# Substitutions in a minibinder against a Chromobacterium chemotaxis protein

A lone methionine stood out among the charged and small nonpolar side chains of a mostly helical site on the target, a chemotaxis protein from Chromobacterium. Mutants of a 68-residue minibinder were evaluated against this protein, each in comparison with the best design up to that point, termed the reference. All structures and outcomes described here came from computation, and no affinity was measured.

Target sequence: MDLEQELANHAELKQCLKEALSRQSGLDAEVVSRDDRCELGQWLHSHAKGAHGGLGILQTCISRHAMLHREAGQIARLINQRRFQEAARALDDDALDVAISAAASSIHLLRQAIDEDKPAST

Starting binder sequence: PSLKEQYAEILKGMSEKQVHAYIDKVMAGDKEAAKIALEQFYAIAFDLPREDPLRKALFKKMEVIDAQ

The predicted pose of the binder on its target:
Amino acid sequence: MDLEQELANHAELKQCLKEALSRQSGLDAEVVSRDDRCELGQWLHSHAKGAHGGLGILQTCISRHAMLHREAGQIARLINQRRFQEAARALDDDALDVAISAAASSIHLLRQAIDEDKPAST
Amino acid sequence: PSLKEQYAEILKGMSEKQVHAYIDKVMAGDKEAAKIALEQFYAIAFDLPREDPLRKALFKKMEVIDAQ
């Protein structure tokens, strides 16, 4: 799993929301709001729990990643409900940026913890 | 009450300066307790209404801490 690429993909979600708002086009808010439909979420809930479930930072990553999807899903719902001014204010707010940054910080720590838990690499 | 609720009650009514000073005090203490508290501060912030000044104060401080 390329965790850095997945975090970059999650940062793109904000741009996707901005574009949907600009075009006033609907989104699948249910999929956006779920933390188990993206590659990172599937990995966190399955492989990482199985292989690294003893790492305390894993629960932090799961929680922060879920909050990111919750924030994005709230904005997607506003757009779908045609509440565009509220969606614009939500996108101008720091919450989604903070959620992305907080998830990234925890994923960096998770990767470091996984490396320390492994046998020596080549 | 949950640890999140306990922290939320402590922070209730604080100014931005008071919030930041309180969090600095908590983060300067026991390192394991600080990690637990930081997650509670995040959880509190995300549950607050967007217009709540406590929410902005928390996000601002958390961003600084995570950048370190």

The starting design, which could not be placed on the target with confidence, served as the first reference. All substitutions were made in the binder.

## p.Glu39Tyr

The predicted interaction with the target suffered in the p.Glu39Tyr mutant. An acidic side chain in the binder's third helix became a large aromatic one. Neither design had a reliable pose, so contacts could not explain the decline, and Glu39 was retained.

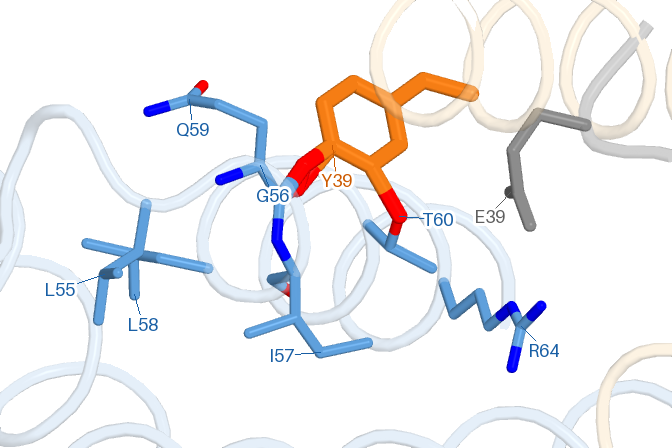
The p.Glu39Tyr substitution, with the old side chain in gray, the new one in orange and target residues including Gln59, Thr60 and Arg64 in blue. The close-ups each come from a single predicted structure, whose polar contacts are dashed; some don't hold up in repeat predictions, and the text doesn't count them.

## p.Glu39Gln

Our model suggested that p.Glu39Gln hindered recognition of the target. Glutamine preserved the size of glutamate while removing its charge, but the binder's placement remained too uncertain for a structural explanation. The reference was unchanged.

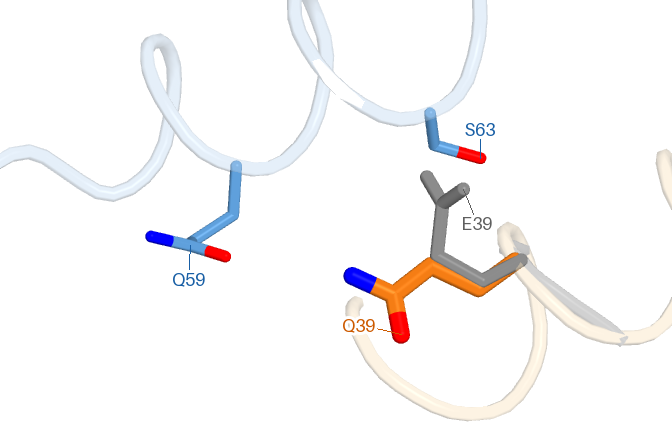
The p.Glu39Gln substitution near target Gln59 and Ser63, with the old binder superimposed on the new pose.

## p.Arg55Tyr

According to the prediction, p.Arg55Tyr probably impaired binding. It exchanged a flexible, positively charged side chain in the fourth helix for a neutral ring. With no dependable pose before or after, the cause was unresolved, and Arg55 was kept.

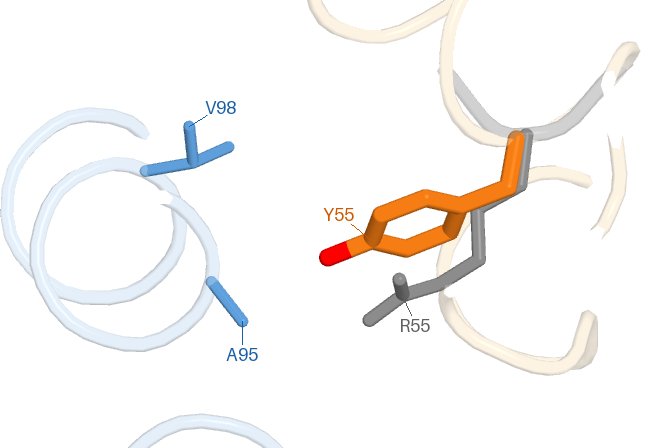
The p.Arg55Tyr substitution with target Ala95 and Val98, the old binder overlaid on the new pose.

## p.Phe59Ile

By the model's reckoning, the p.Phe59Ile mutant was a far stronger binder than the reference. Where the phenylalanine design had lacked a defined placement, isoleucine in the fourth helix rested against target Ala95 and Val98. These small nonpolar side chains may have accommodated a compact, branched partner more readily than a broad aromatic ring. The mutant became the reference.

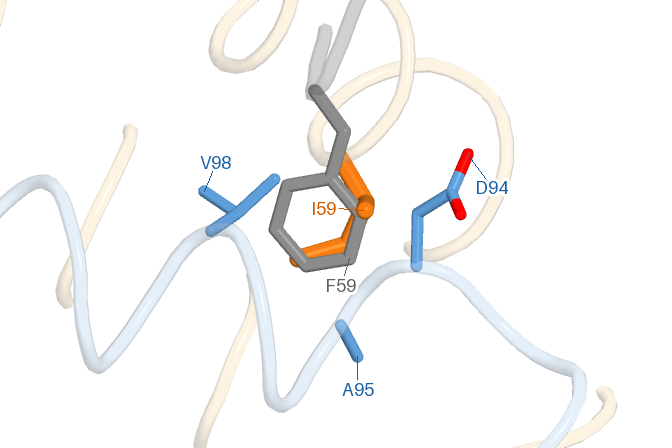
The p.Phe59Ile substitution beside target Asp94, Ala95 and Val98.

## p.Asp47Pro

When p.Asp47Pro was introduced, binding was expected to be far poorer. Asp47, in the binder's third helix, had formed a salt bridge with target Arg70, whereas the mutant could not be docked reliably. Proline lacks a backbone amide hydrogen and restricts the chain's geometry, so distortion of the helix was a plausible cause. Asp47 was retained.

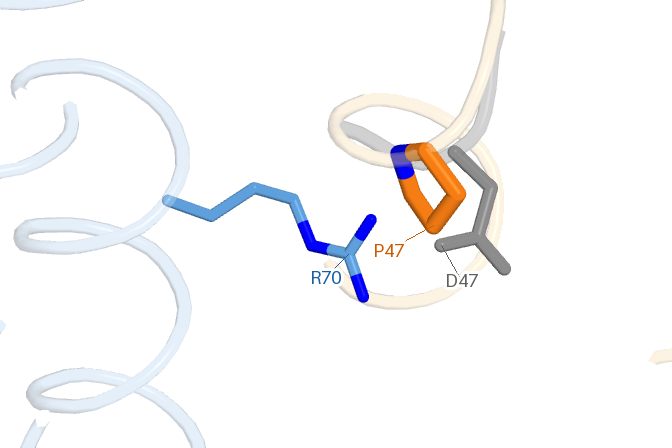
The p.Asp47Pro substitution and target Arg70.

## p.Arg50Tyr

The modelled interaction suffered severely with p.Arg50Tyr. From a binder loop, Arg50 had made a salt bridge with target Glu71, hydrogen-bonded to Gln74 and lain against Ala90. The tyrosine mutant had no trustworthy pose, perhaps because its long, rigid ring fitted poorly where arginine could bend. It was set aside.

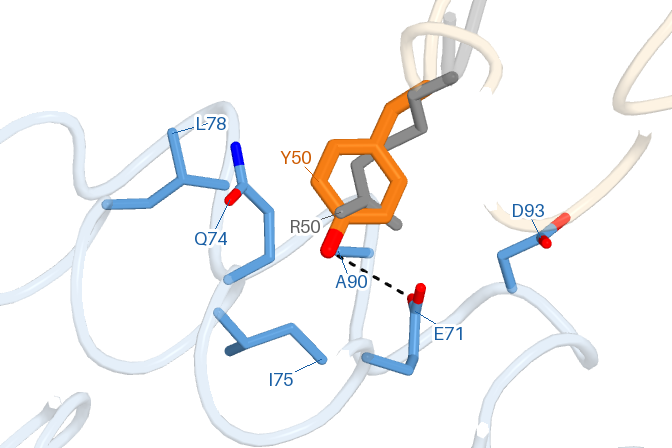
The p.Arg50Tyr substitution among target residues including Glu71, Gln74, Ala90 and Asp93.

## p.Glu63Lys

The calculation indicated that p.Glu63Lys probably improved binding. Glu63, in the binder's fourth helix, had rested on target Asp94 and Val98, bringing its negative charge close to that of Asp94. Lysine preserved the packing and formed a salt bridge with Asp94, so the gain likely came from turning repulsion into attraction. Lys63 was carried forward with Ile59.

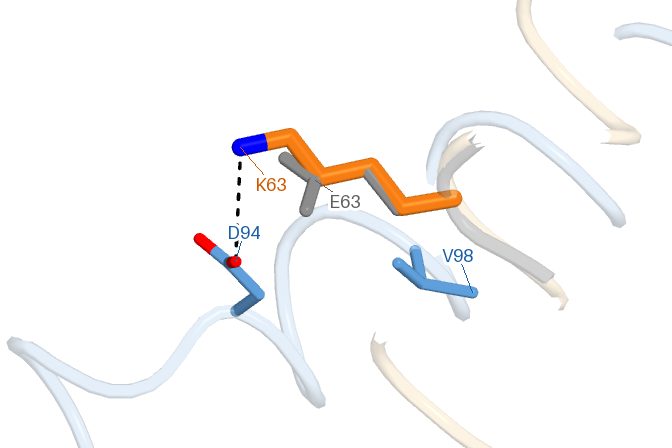
The p.Glu63Lys substitution next to target Asp94 and Val98.

## p.Asp66Gln

The model rated the p.Asp66Gln mutant a far stronger binder than the reference. Near the end of the fourth helix, Asp66 had touched target Ser101 and hydrogen-bonded to it. Glutamine instead lay against target Val98 and hydrogen-bonded to its backbone, while binder Phe46 also gained contact with Val98. Glutamine is longer than aspartate and can donate a hydrogen bond to a backbone carbonyl, which may have allowed this arrangement. Gln66 joined Ile59 and Lys63 in the reference.

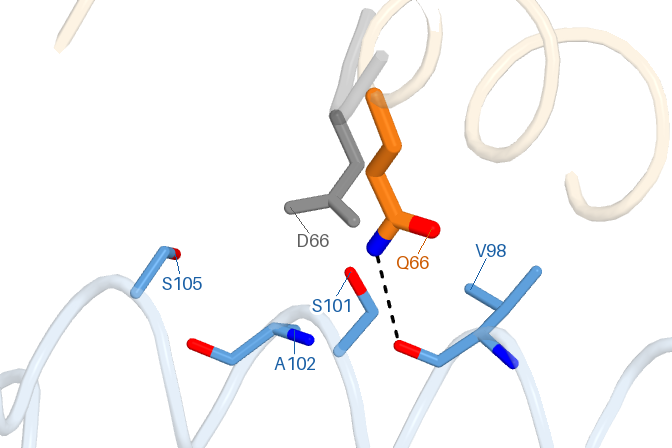
The p.Asp66Gln substitution with target Val98, Ser101, Ala102 and Ser105.

## p.Lys63Gly

With p.Lys63Gly in place, binding was predicted to be much poorer. The salt bridge and packing against target Asp94 disappeared, and glycine only grazed Val98. Binder Phe46 and Gln66 also lost their packing against Val98, with Gln66 meeting target Ala102 instead. Both the missing side chain and glycine's tendency to loosen helices could have contributed. Lys63 was kept.

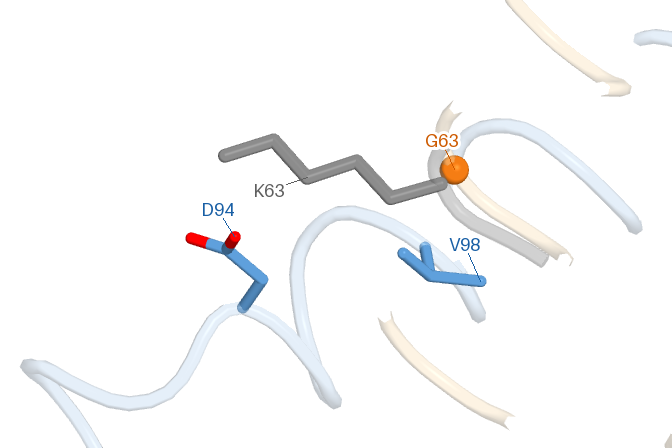
The p.Lys63Gly substitution beside target Asp94 and Val98.

## p.Asp47Pro with Lys63 and Gln66 present

The computed interaction suffered when p.Asp47Pro was applied to the updated reference, though less than on the earlier occasion. This time a pose persisted, in which the salt bridge to target Arg70 gave way to a marginal contact and neighbouring binder Phe46 no longer rested on target Glu71. The effect on the adjacent residue was consistent with local distortion of the helix. The reference stood.

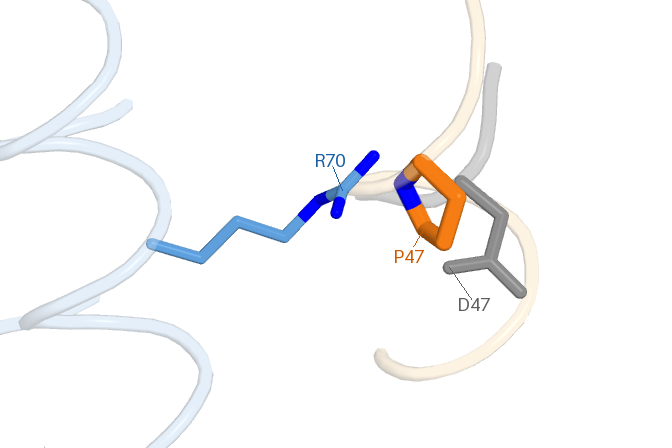
The p.Asp47Pro substitution shown with target Arg70.

## p.Ile59Asn

Our model suggested that p.Ile59Asn greatly hindered recognition of the target. In the current reference, Ile59 sat against target Asp94 and Ala95, but with asparagine the binder's placement became uncertain. Asparagine is close to isoleucine in size but polar. Taken with the phenylalanine result, this implied a preference for a side chain both nonpolar and moderate in bulk. Ile59 was retained.

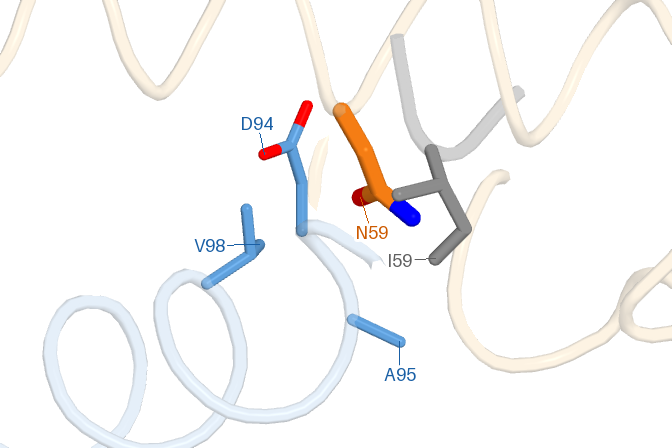
The p.Ile59Asn substitution with target Asp94, Ala95 and Val98.

## p.Glu39Gln with Ile59, Lys63 and Gln66 present

In this background, p.Glu39Gln probably made little difference to predicted binding. Glu39 had contacted target Thr60 and formed a salt bridge with Arg64, whereas glutamine hydrogen-bonded to target Ser63 and Arg64. Binder Tyr42 also gained packing against target Val98, and binder Arg50 a salt bridge with target Asp93. These contacts may have offset the lost charge pair. The same substitution had been unfavourable in the starting design, so its effect depended on the surrounding sequence. Glu39 stayed.

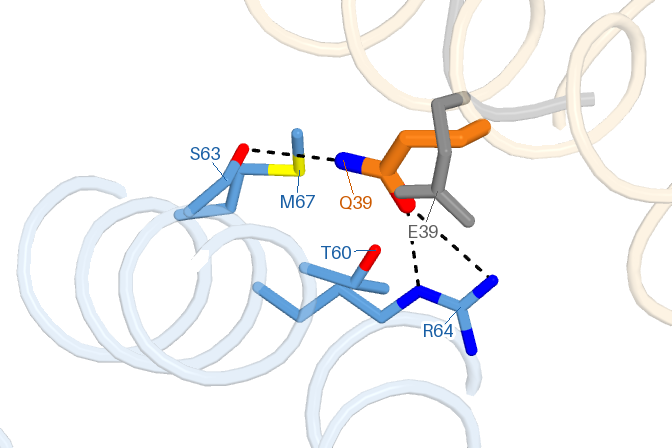
The p.Glu39Gln substitution among target Thr60, Ser63, Arg64 and Met67.

## p.Arg55Glu

By the model's estimate, the p.Arg55Glu mutant was a far weaker binder than the reference. Arg55 had paired with target Glu71, while glutamate lay near the like charge of target Asp93. Binder Tyr42 lost its packing against target Met67, and binder Arg50 lost its contacts with target Gln74 and Ala90. New contacts from Arg50 to target Ala95 and from binder Lys56 to target Asp93 did not compensate. Reversing the charge beside this acidic region appeared to disturb the wider interface, and Arg55 was kept.

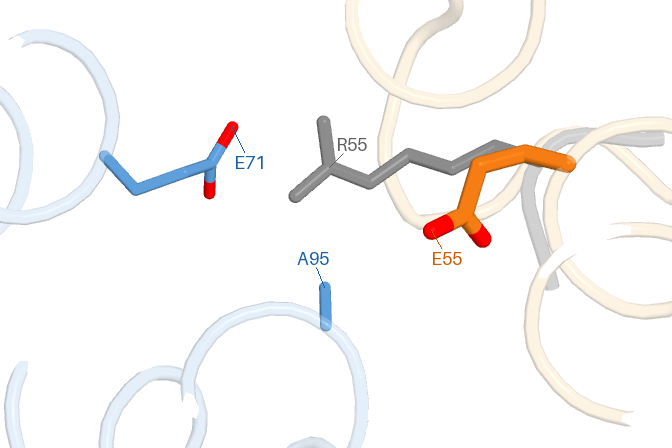
The p.Arg55Glu substitution with target Glu71 and Ala95.

## p.Arg50His

When p.Arg50His was made, binding was expected to be comparable to that of the reference. Histidine replaced the salt bridge to target Glu71 with a hydrogen bond and lay against Gln74 and Ala90. Binder Glu51 and Arg55 gained salt bridges with target Arg89 and Asp93, respectively, while packing was lost between binder Glu39 and target Thr60 and between binder Phe46 and target Val98. A fixed positive charge thus seemed dispensable here, and histidine's smaller polar ring may have fitted where tyrosine's did not. Arg50 remained in the reference.

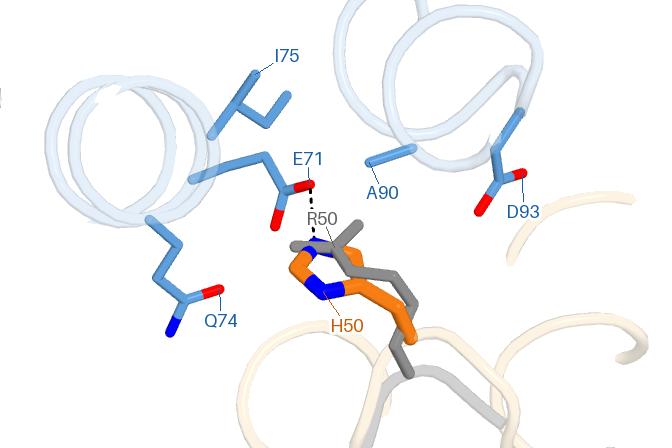
The p.Arg50His substitution among target Glu71, Gln74, Ile75, Ala90 and Asp93.

## p.Asp47Glu

The predicted interaction was essentially unaffected by p.Asp47Glu. The longer acid made only glancing contact with target Arg70, where aspartate had formed a salt bridge. That bridge therefore appeared to contribute little, supporting the inference that proline had acted through the backbone. The substitution was not adopted.

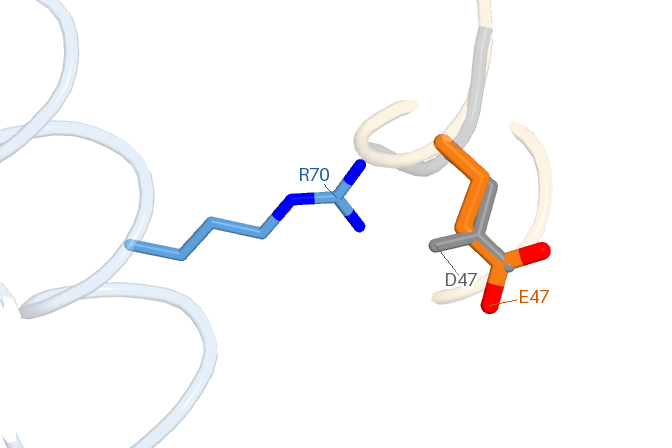
The p.Asp47Glu substitution near target Arg70.

## p.Leu38Glu

Our model suggested that p.Leu38Glu did not appreciably affect recognition of the target. Leu38, in the third helix, had scarcely reached target Arg64, whereas glutamate formed a salt bridge with it. Arg64 was already paired with binder Glu39 in the reference, so another acidic partner may have had little to add. Leu38 was retained.

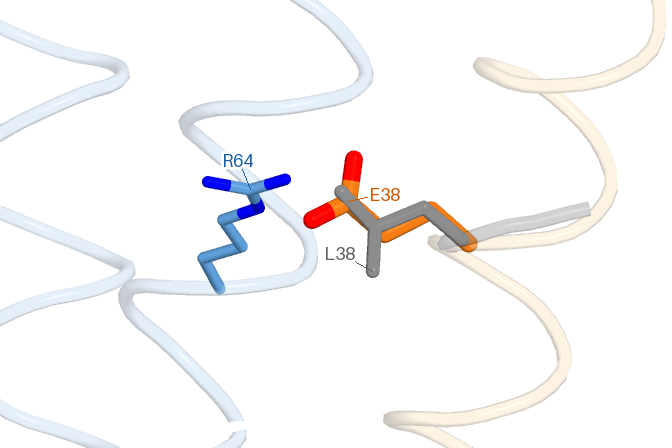
The p.Leu38Glu substitution beside target Arg64.

## p.Gln66Glu

As modelled, p.Gln66Glu probably impaired binding. Glutamate formed a salt bridge with target Arg64, touched Ala102 and hydrogen-bonded to Ser105, but it gave up glutamine's packing and backbone hydrogen bond at Val98. Binder Phe46 also lost contact with Val98. Both acids tried at position 66 thus fared worse than the amide, possibly because a carboxylate cannot donate that hydrogen bond. Gln66 was kept.

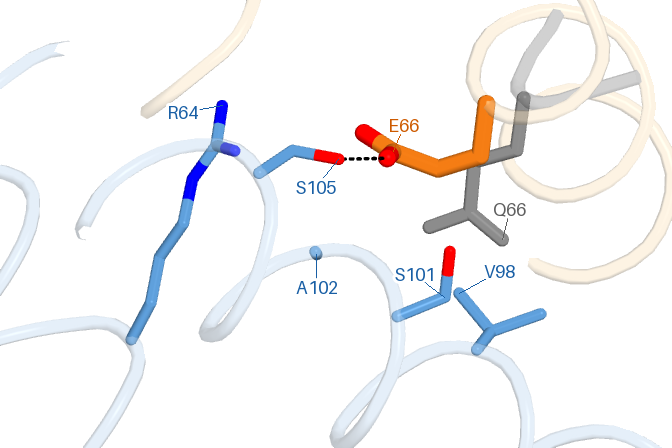
The p.Gln66Glu substitution with target Arg64, Val98, Ser101, Ala102 and Ser105.

## p.Phe59Ile, p.Glu63Lys and p.Asp66Gln combined

The best design of the series carried p.Phe59Ile, p.Glu63Lys and p.Asp66Gln, all in the fourth helix. It ranked far above the starting design, and its interface was predicted with confidence.

Final binder sequence: PSLKEQYAEILKGMSEKQVHAYIDKVMAGDKEAAKIALEQFYAIAFDLPREDPLRKALIKKMKVIQAQ

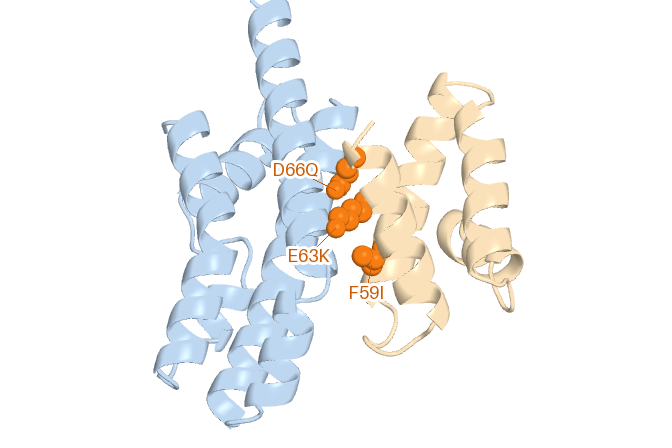
The final complex, with the target in pale blue, the binder in pale orange and the side chains that differ from the start as orange spheres.

The predictions favoured a binder whose fourth helix matched the target surface around Asp94, Ala95 and Val98. This called for a compact nonpolar residue at position 59, lysine at 63 to pair with Asp94, and glutamine at 66 to reach the backbone of Val98. Binder Tyr42 and Phe46 supplied aromatic packing over target Met67 and nearby residues, although neither was varied.

Facing target Glu71, the predictions favoured arginine at binder position 55 and either arginine or histidine at 50. They were more permissive opposite target Arg64 and Arg70, where the final design tolerated glutamate at 38 or 47, or glutamine at 39. They disfavoured phenylalanine or asparagine at 59, glycine at 63, proline at 47, tyrosine at 39, 50 or 55 in the backgrounds tested, and an acidic side chain at 55, 63 or 66.